Designing a minibinder against a YecA family protein

A histidine sits among acidic and hydrophobic side chains on a helical surface of the target, a YecA family protein from Aeromonadales.

Target sequence: MNDNARLNFDAFTTLLEQHNMVVTAAEVHGVICGLICGGMARDDARWQQHFNELLNDGFGLPAELKKAVNLLFNRVYEDLIEQSRFELLLPADEEPLDDRLDAMMEWAGAFLAGFGVVQQELNKASPELQEMIQDISSITQVSGEFEQEDEESEAAFVVLYEHLKLGATLAFEEFGKGRPTPARPTLH

Starting binder: SMAEELERIRKELEEAKDLESLQELQRRAFRVFMELMNSDMNEEAKELMKILFEIYKEILEKKQ

A model of the two together, with the target as the first chain:
Amino acid sequence: MNDNARLNFDAFTTLLEQHNMVVTAAEVHGVICGLICGGMARDDARWQQHFNELLNDGFGLPAELKKAVNLLFNRVYEDLIEQSRFELLLPADEEPLDDRLDAMMEWAGAFLAGFGVVQQELNKASPELQEMIQDISSITQVSGEFEQEDEESEAAFVVLYEHLKLGATLAFEEFGKGRPTPARPTLH
Amino acid sequence: SMAEELERIRKELEEAKDLESLQELQRRAFRVFMELMNSDMNEEAKELMKILFEIYKEILEKKQ
Repeated sequence: MNDNARLNFDAFTTLLEQHNMVVTAAEVHGVICGLICGGMARDDARWQQHFNELLNDGFGLPAELKKAVNLLFNRVYEDLIEQSRFELLLPADEEPLDDRLDAMMEWAGAFLAGFGVVQQELNKASPELQEMIQDISSITQVSGEFEQEDEESEAAFVVLYEHLKLGATLAFEEFGKGRPTPARPTLH
Repeated sequence: SMAEELERIRKELEEAKDLESLQELQRRAFRVFMELMNSDMNEEAKELMKILFEIYKEILEKKQ
């Protein structure tokens, strides 16, 4: 289990709040995962422009936050290569279920936004991935009301969590893995 | 029917031998779970959550 992703949630949240960002750590992580899984090459700096357009109204980030976001991008890429290390950046398991579920839905929506900005040819994806993207969209539409924090509600959270994780790794395998930035653009 | 689909999923879980089969079963079972969540078939959704939890445990064991 990769505990580092969970240990970093509070620190990243604090950093975002210090800079008056209205987005959450889950949304930041979700967009980054979506960009990478949609096909952003690791060395393609255009991901930063997409990130800023999605989460900061097109404006660049303060230097401290920009550095942290760049580090997170590289960590996510490495974790997706080592799939057993990939985890969603969410509140810790001891936090209230409602908070964890809200963050997970924010992550899913942010993932779809980042994925959709980069991947314009989903109809060419495997039927399996196309269905997975629909599943992720359905997760963003769950009402998010579990009447009680009981074992069944916790089990449902785990079901949704594992499906999102599978969806991201599948998308990375189809679009993100091993795709270099073109060395020389065509002049035609 | 949904009851027939749940029984088929359960039997396939008993027969699943490898990671690929479990992952295919997981994806299909998840789709049924979302349909049940969006309907008034709450008892079937509870049963399917138990099945899904077991599928994830089997997947984890086979990834070791």

That histidine is H163. Below, positions up to 64 belong to the helical binder, and higher numbers to the target. Nothing here has been made or tested: all structures and binding effects are computed. Each mutant is built on the incumbent, the best design so far, and compared with it. The first incumbent is the starting binder, which has no reliable docking position.

Mutant 1. What does E35A do in helix 2? Prediction: the swap is harmful. Neither version docks convincingly, so contacts cannot explain the cost of removing this acid. The starting binder stays.

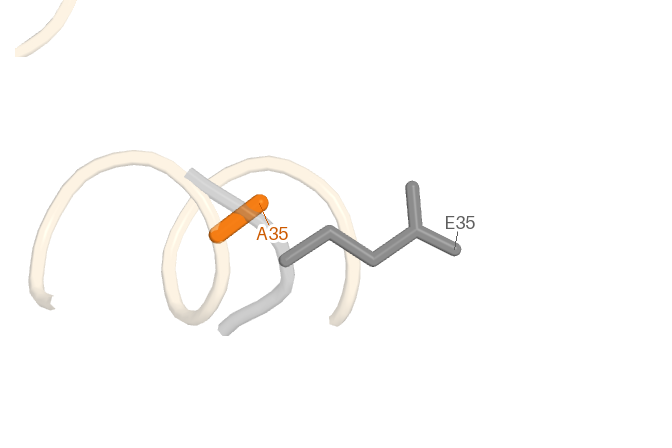
E35A, with no target residue near enough to draw; close-ups show old side chains in gray, new ones in orange and target residues in blue. In every panel, a dashed line is a polar contact in that particular model; the text follows the consensus of the predictions, so the two can differ.

Mutant 2. How do F30I, F33V and M37K in helix 2 fare with Y56M in helix 3? Prediction: binding is reduced. Three aromatic rings disappear and a methionine gives way to a charge, but placement remains uncertain and no single swap can be blamed. All are dropped.

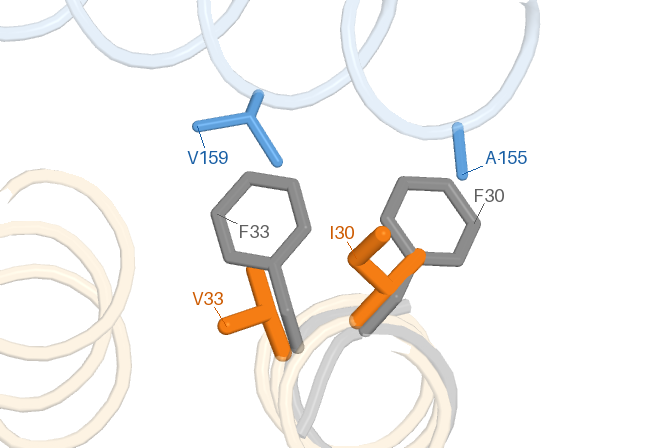
F30I and F33V in overlaid designs, with target A155 and V159.

Mutant 3. What follows from E7K, R27M, F53L and K63Q, spread over all three helices? Prediction: binding is greatly improved. A defined interface appears, with M27 against E131 and M132, and L53 against V158 and V159. Q63 only grazes Q83, and K7 makes no lasting contact. Flexible hydrophobic side chains plausibly suit these methionine and valine patches, but the credit belongs to the group. This becomes the incumbent.

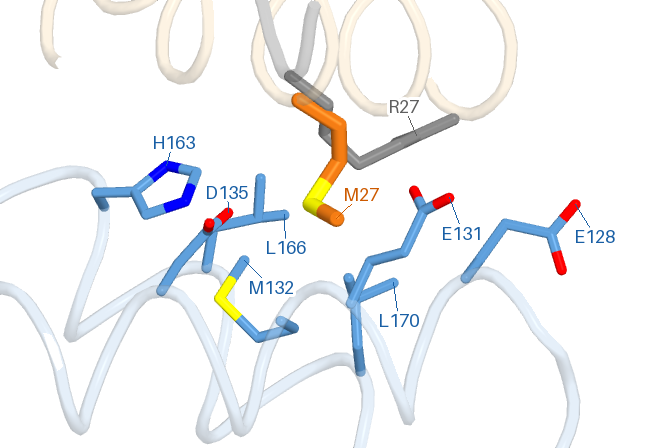
R27M, with target residues including E131, M132 and H163.

Mutant 4. What happens when S21T and E35A come together in helix 2? Prediction: the effect is strongly positive. Neither position holds onto the target before or after. Elsewhere, Y56 gains V158, while M27 leaves E131 and M34 leaves S138. The benefit seems indirect, and since E35A alone scored poorly in the starting binder, either its partner or the new background may matter. Both swaps are kept.

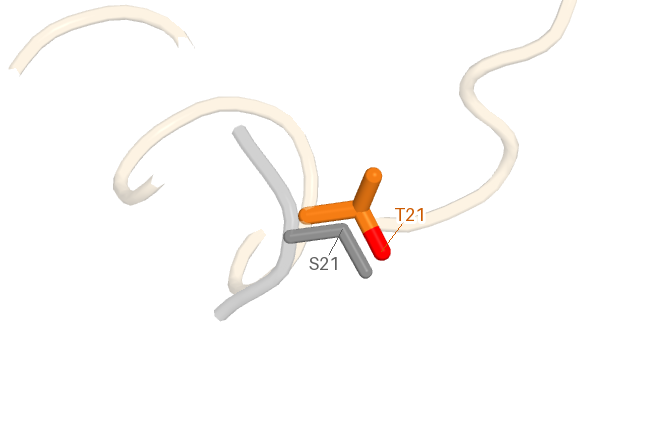
S21T, with no target residue close enough to show.

Mutant 5. What about F30L in helix 2 with L53Q in helix 3? Prediction: the pair is unfavorable. F30 had nestled among D135, I139, V159, L160 and H163, and L53 against V158. The binder now sits differently, with L30 on A113 and G116, and Q53 touching S137 and hydrogen bonding to Q134 and Q141. Losing the ring, the hydrophobic character at 53, or both may undermine the original fit. The incumbent stands.

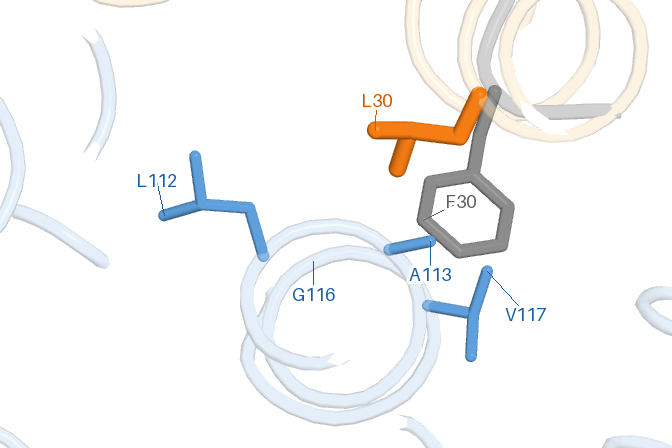
F30L in overlaid designs, with target L112, A113, G116 and V117.

Mutant 6. How does M37L alone affect helix 2? Prediction: it weakens binding sharply. M37 had no persistent partner, whereas L37 reaches F146. M34 regains S138, but Q23 loses L166, Y56 loses V158, and Q26 moves its hydrogen bond from the E162 backbone to H163. The branched leucine may gain its contact by shifting the rest of the interface. It is discarded.

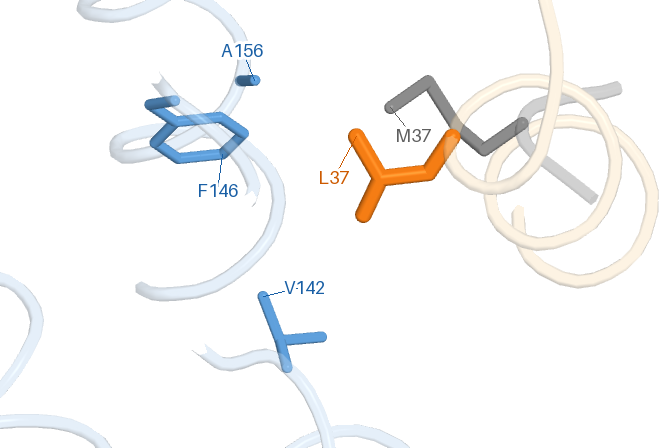
M37L, with target V142, F146 and A156.

Mutant 7. What comes of combining E15K, E24Y, M27R and K46E? Prediction: the effect is strongly negative. In helix 3, K46 had formed a salt bridge with E152; E46 puts a like charge there, a plausible source of repulsion. R27 keeps methionine's contacts with E128 and M132 but loses L166, and neither K15 nor Y24 engages the target. R31 also loses its bridge to D135. The causes cannot be separated, and none of the swaps is retained.

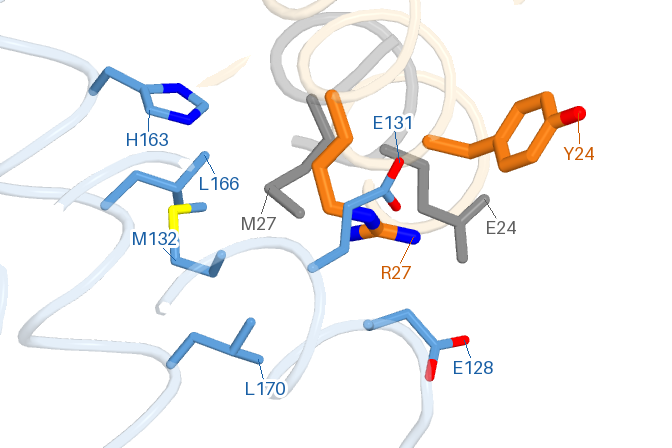
M27R and E24Y, with target residues including E128, M132 and L166.

Mutant 8. What is the effect of R31M in helix 2? Prediction: binding is greatly reduced. R31 had lain against E131 and D135, forming salt bridges with both; with methionine, the binder has no dependable placement. Methionine is long but uncharged, which suggests that this acidic patch needs the positive charge. R31 stays.

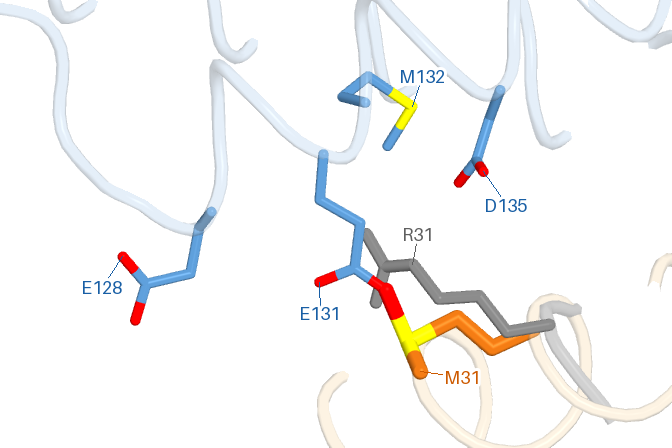
R31M, with target E128, E131, M132 and D135.

Mutant 9. And R31Y together with M49D in helix 3? Prediction: the combination is highly unfavorable. Again the docking becomes uncertain. Tyrosine cannot replace arginine's salt bridges, and aspartate brings a charge to where M49 had rested on A155 and A156. Either could contribute, and the incumbent is unchanged.

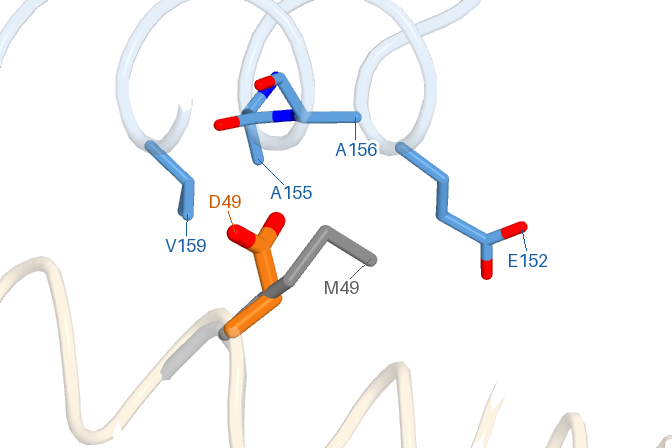
M49D in overlaid designs, with target E152, A155, A156 and V159.

Mutant 10. How does M27F behave alongside M37L? Prediction: the pair is very harmful. F27 keeps E128 and M132 and trades L166 for E131 and H163, while L37 meets V142 and F146. Q23, Q26 and Y56 lose the same contacts as with M37L alone, so leucine may account for the damage, with the ring failing to rescue it. Neither is kept.

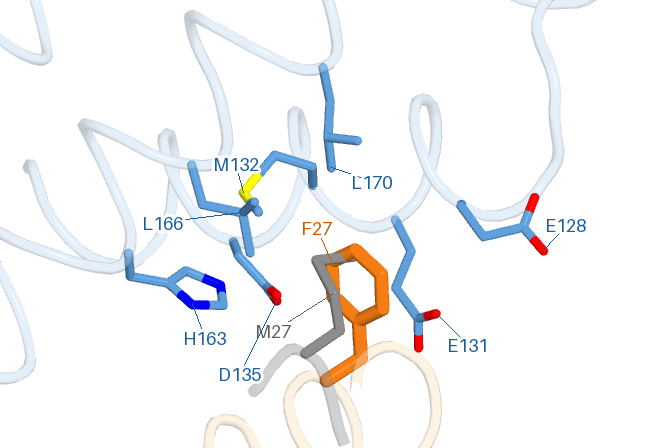
M27F, with target residues including E128, E131, M132 and H163.

Mutant 11. What does A45G do in helix 3? Prediction: it strengthens binding. Neither residue has a steady target partner, but F33 gains L160, M34 gains S138 and L53 gains E152. Meanwhile M49 leaves A155 and K46 loses its salt bridge to E152, so that bridge appears dispensable. Glycine may give the helix freedom to settle differently. This is the new incumbent.

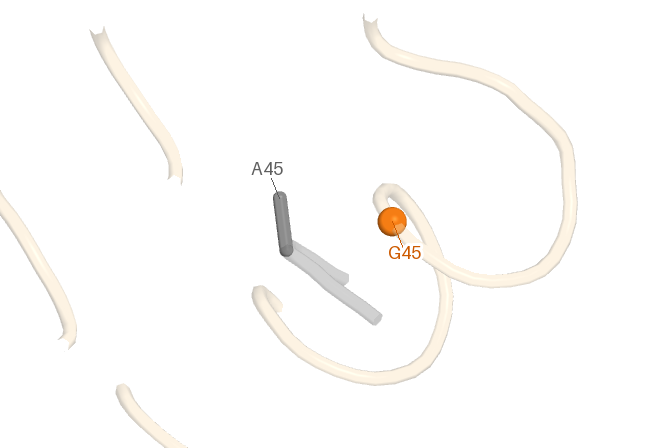
A45G in overlaid designs, with no target residue in drawing range.

Mutant 12. What results from M49H and L60P, both in helix 3? Prediction: binding is much reduced. H49 leans on E152, which methionine only brushed, but P60 gives up leucine's contact with E162. M34 and L53 also lose partners, while M37 meets F146. Proline disrupts helical hydrogen bonding and is the likelier culprit, though it is not tried alone. Both swaps are dropped.

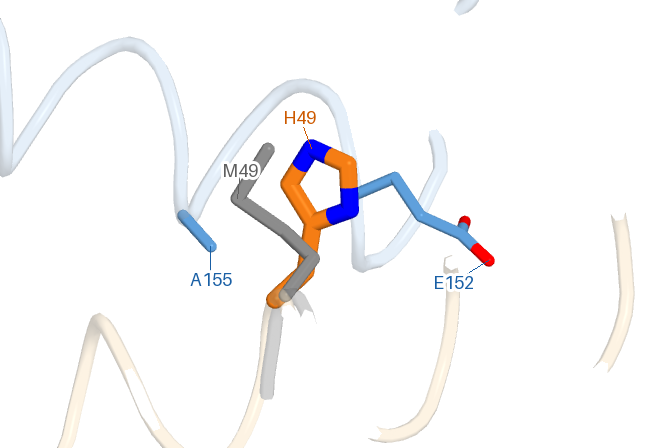
M49H in overlaid designs, with target E152 and A155.

Mutant 13. How do Q26V and R31T play out in helix 2? Prediction: the effect is negative. V26 still touches L166 but cannot make glutamine's hydrogen bond to the E162 backbone. Short, neutral T31 scarcely reaches E131, where arginine made a salt bridge. F30 also loses V159, and E20 approaches the like charge of E128. The missing polar bonds are a reasonable explanation, and the incumbent holds.

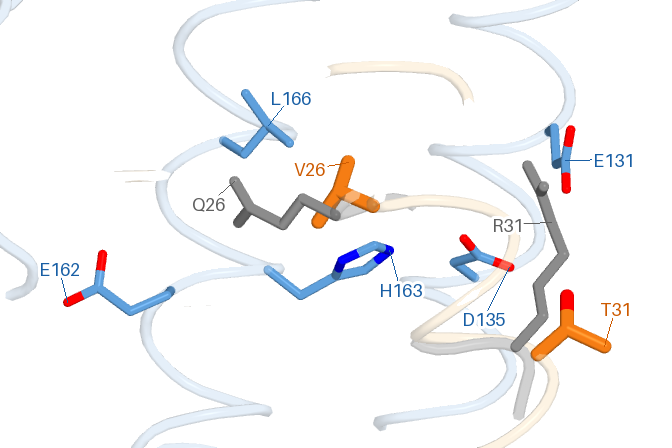
Q26V and R31T, with target E131, D135, E162, H163 and L166.

Mutant 14. What about R8S, E15K, M27R and Q63M together? Prediction: binding is essentially unchanged. Positions 8, 15 and 63 have no regular target contacts either way. R27 lies against E128, M132 and H163 just as M27 does, presumably using its long aliphatic stem. This argues against crediting position 27 alone for mutant 3 or blaming it for mutant 7. The incumbent is retained.

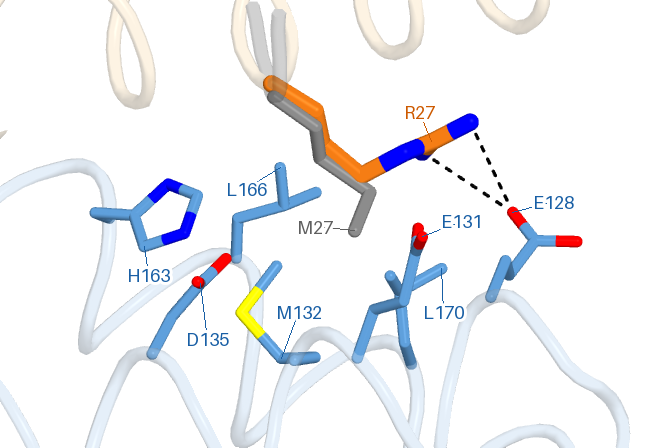
M27R, with target residues including E128, M132 and H163.

Mutant 15. What follows from M34R in helix 2 and K50E in helix 3? Prediction: they weaken binding severely. M34 had rested on S138 and K50 just reached E152; now no reliable placement is found. Arginine may fit poorly at 34, or E152 may repel the new glutamate. Neither swap is adopted.

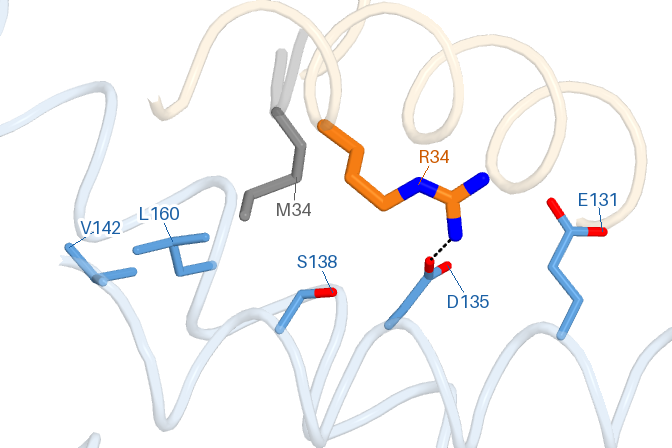
M34R, with target residues including D135, S138 and V142.

The best design overall is mutant 11, carrying E7K, S21T, R27M, E35A, A45G, F53L and K63Q. Its interface is confidently modelled, and predicted binding is greatly improved over the start.

Final binder: SMAEELKRIRKELEEAKDLETLQELQMRAFRVFMALMNSDMNEEGKELMKILLEIYKEILEKQQ

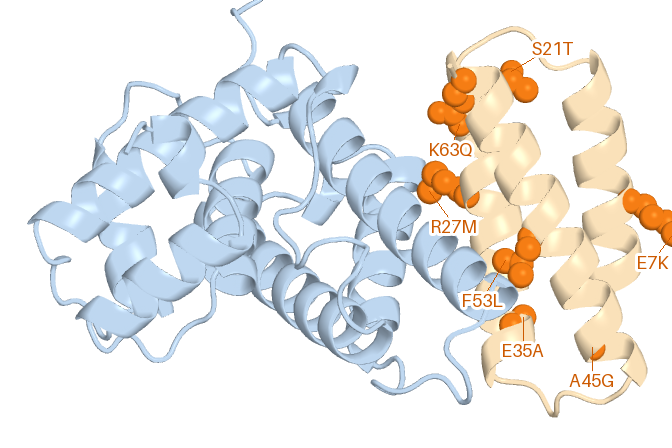
The final complex, with the target in pale blue, the binder in pale orange and side chains changed from the start as orange spheres.

The predictions favor a hydrophobic center on helix 2, flanked by polar bonds. F30 lies against D135, I139, V159 and H163, F33 against A156, V159 and L160, and M34 against S138. The clearest requirement is arginine at 31, pairing with E131. Q26 hydrogen bonds to the E162 backbone and joins Q23 on L166, while position 27 accepts a long, flexible methionine or arginine. Helix 3 adds L53 on E152 and A155, L60 on E162, and Y56, which hydrogen bonds to the V159 backbone. Glycine is preferred to alanine at 45.

The computed results argue against uncharged replacements at 31 and leucine at 37. On the weaker evidence of combined swaps, they also discourage acids near E152, proline at 60, arginine at 34 and loss of the central aromatic rings.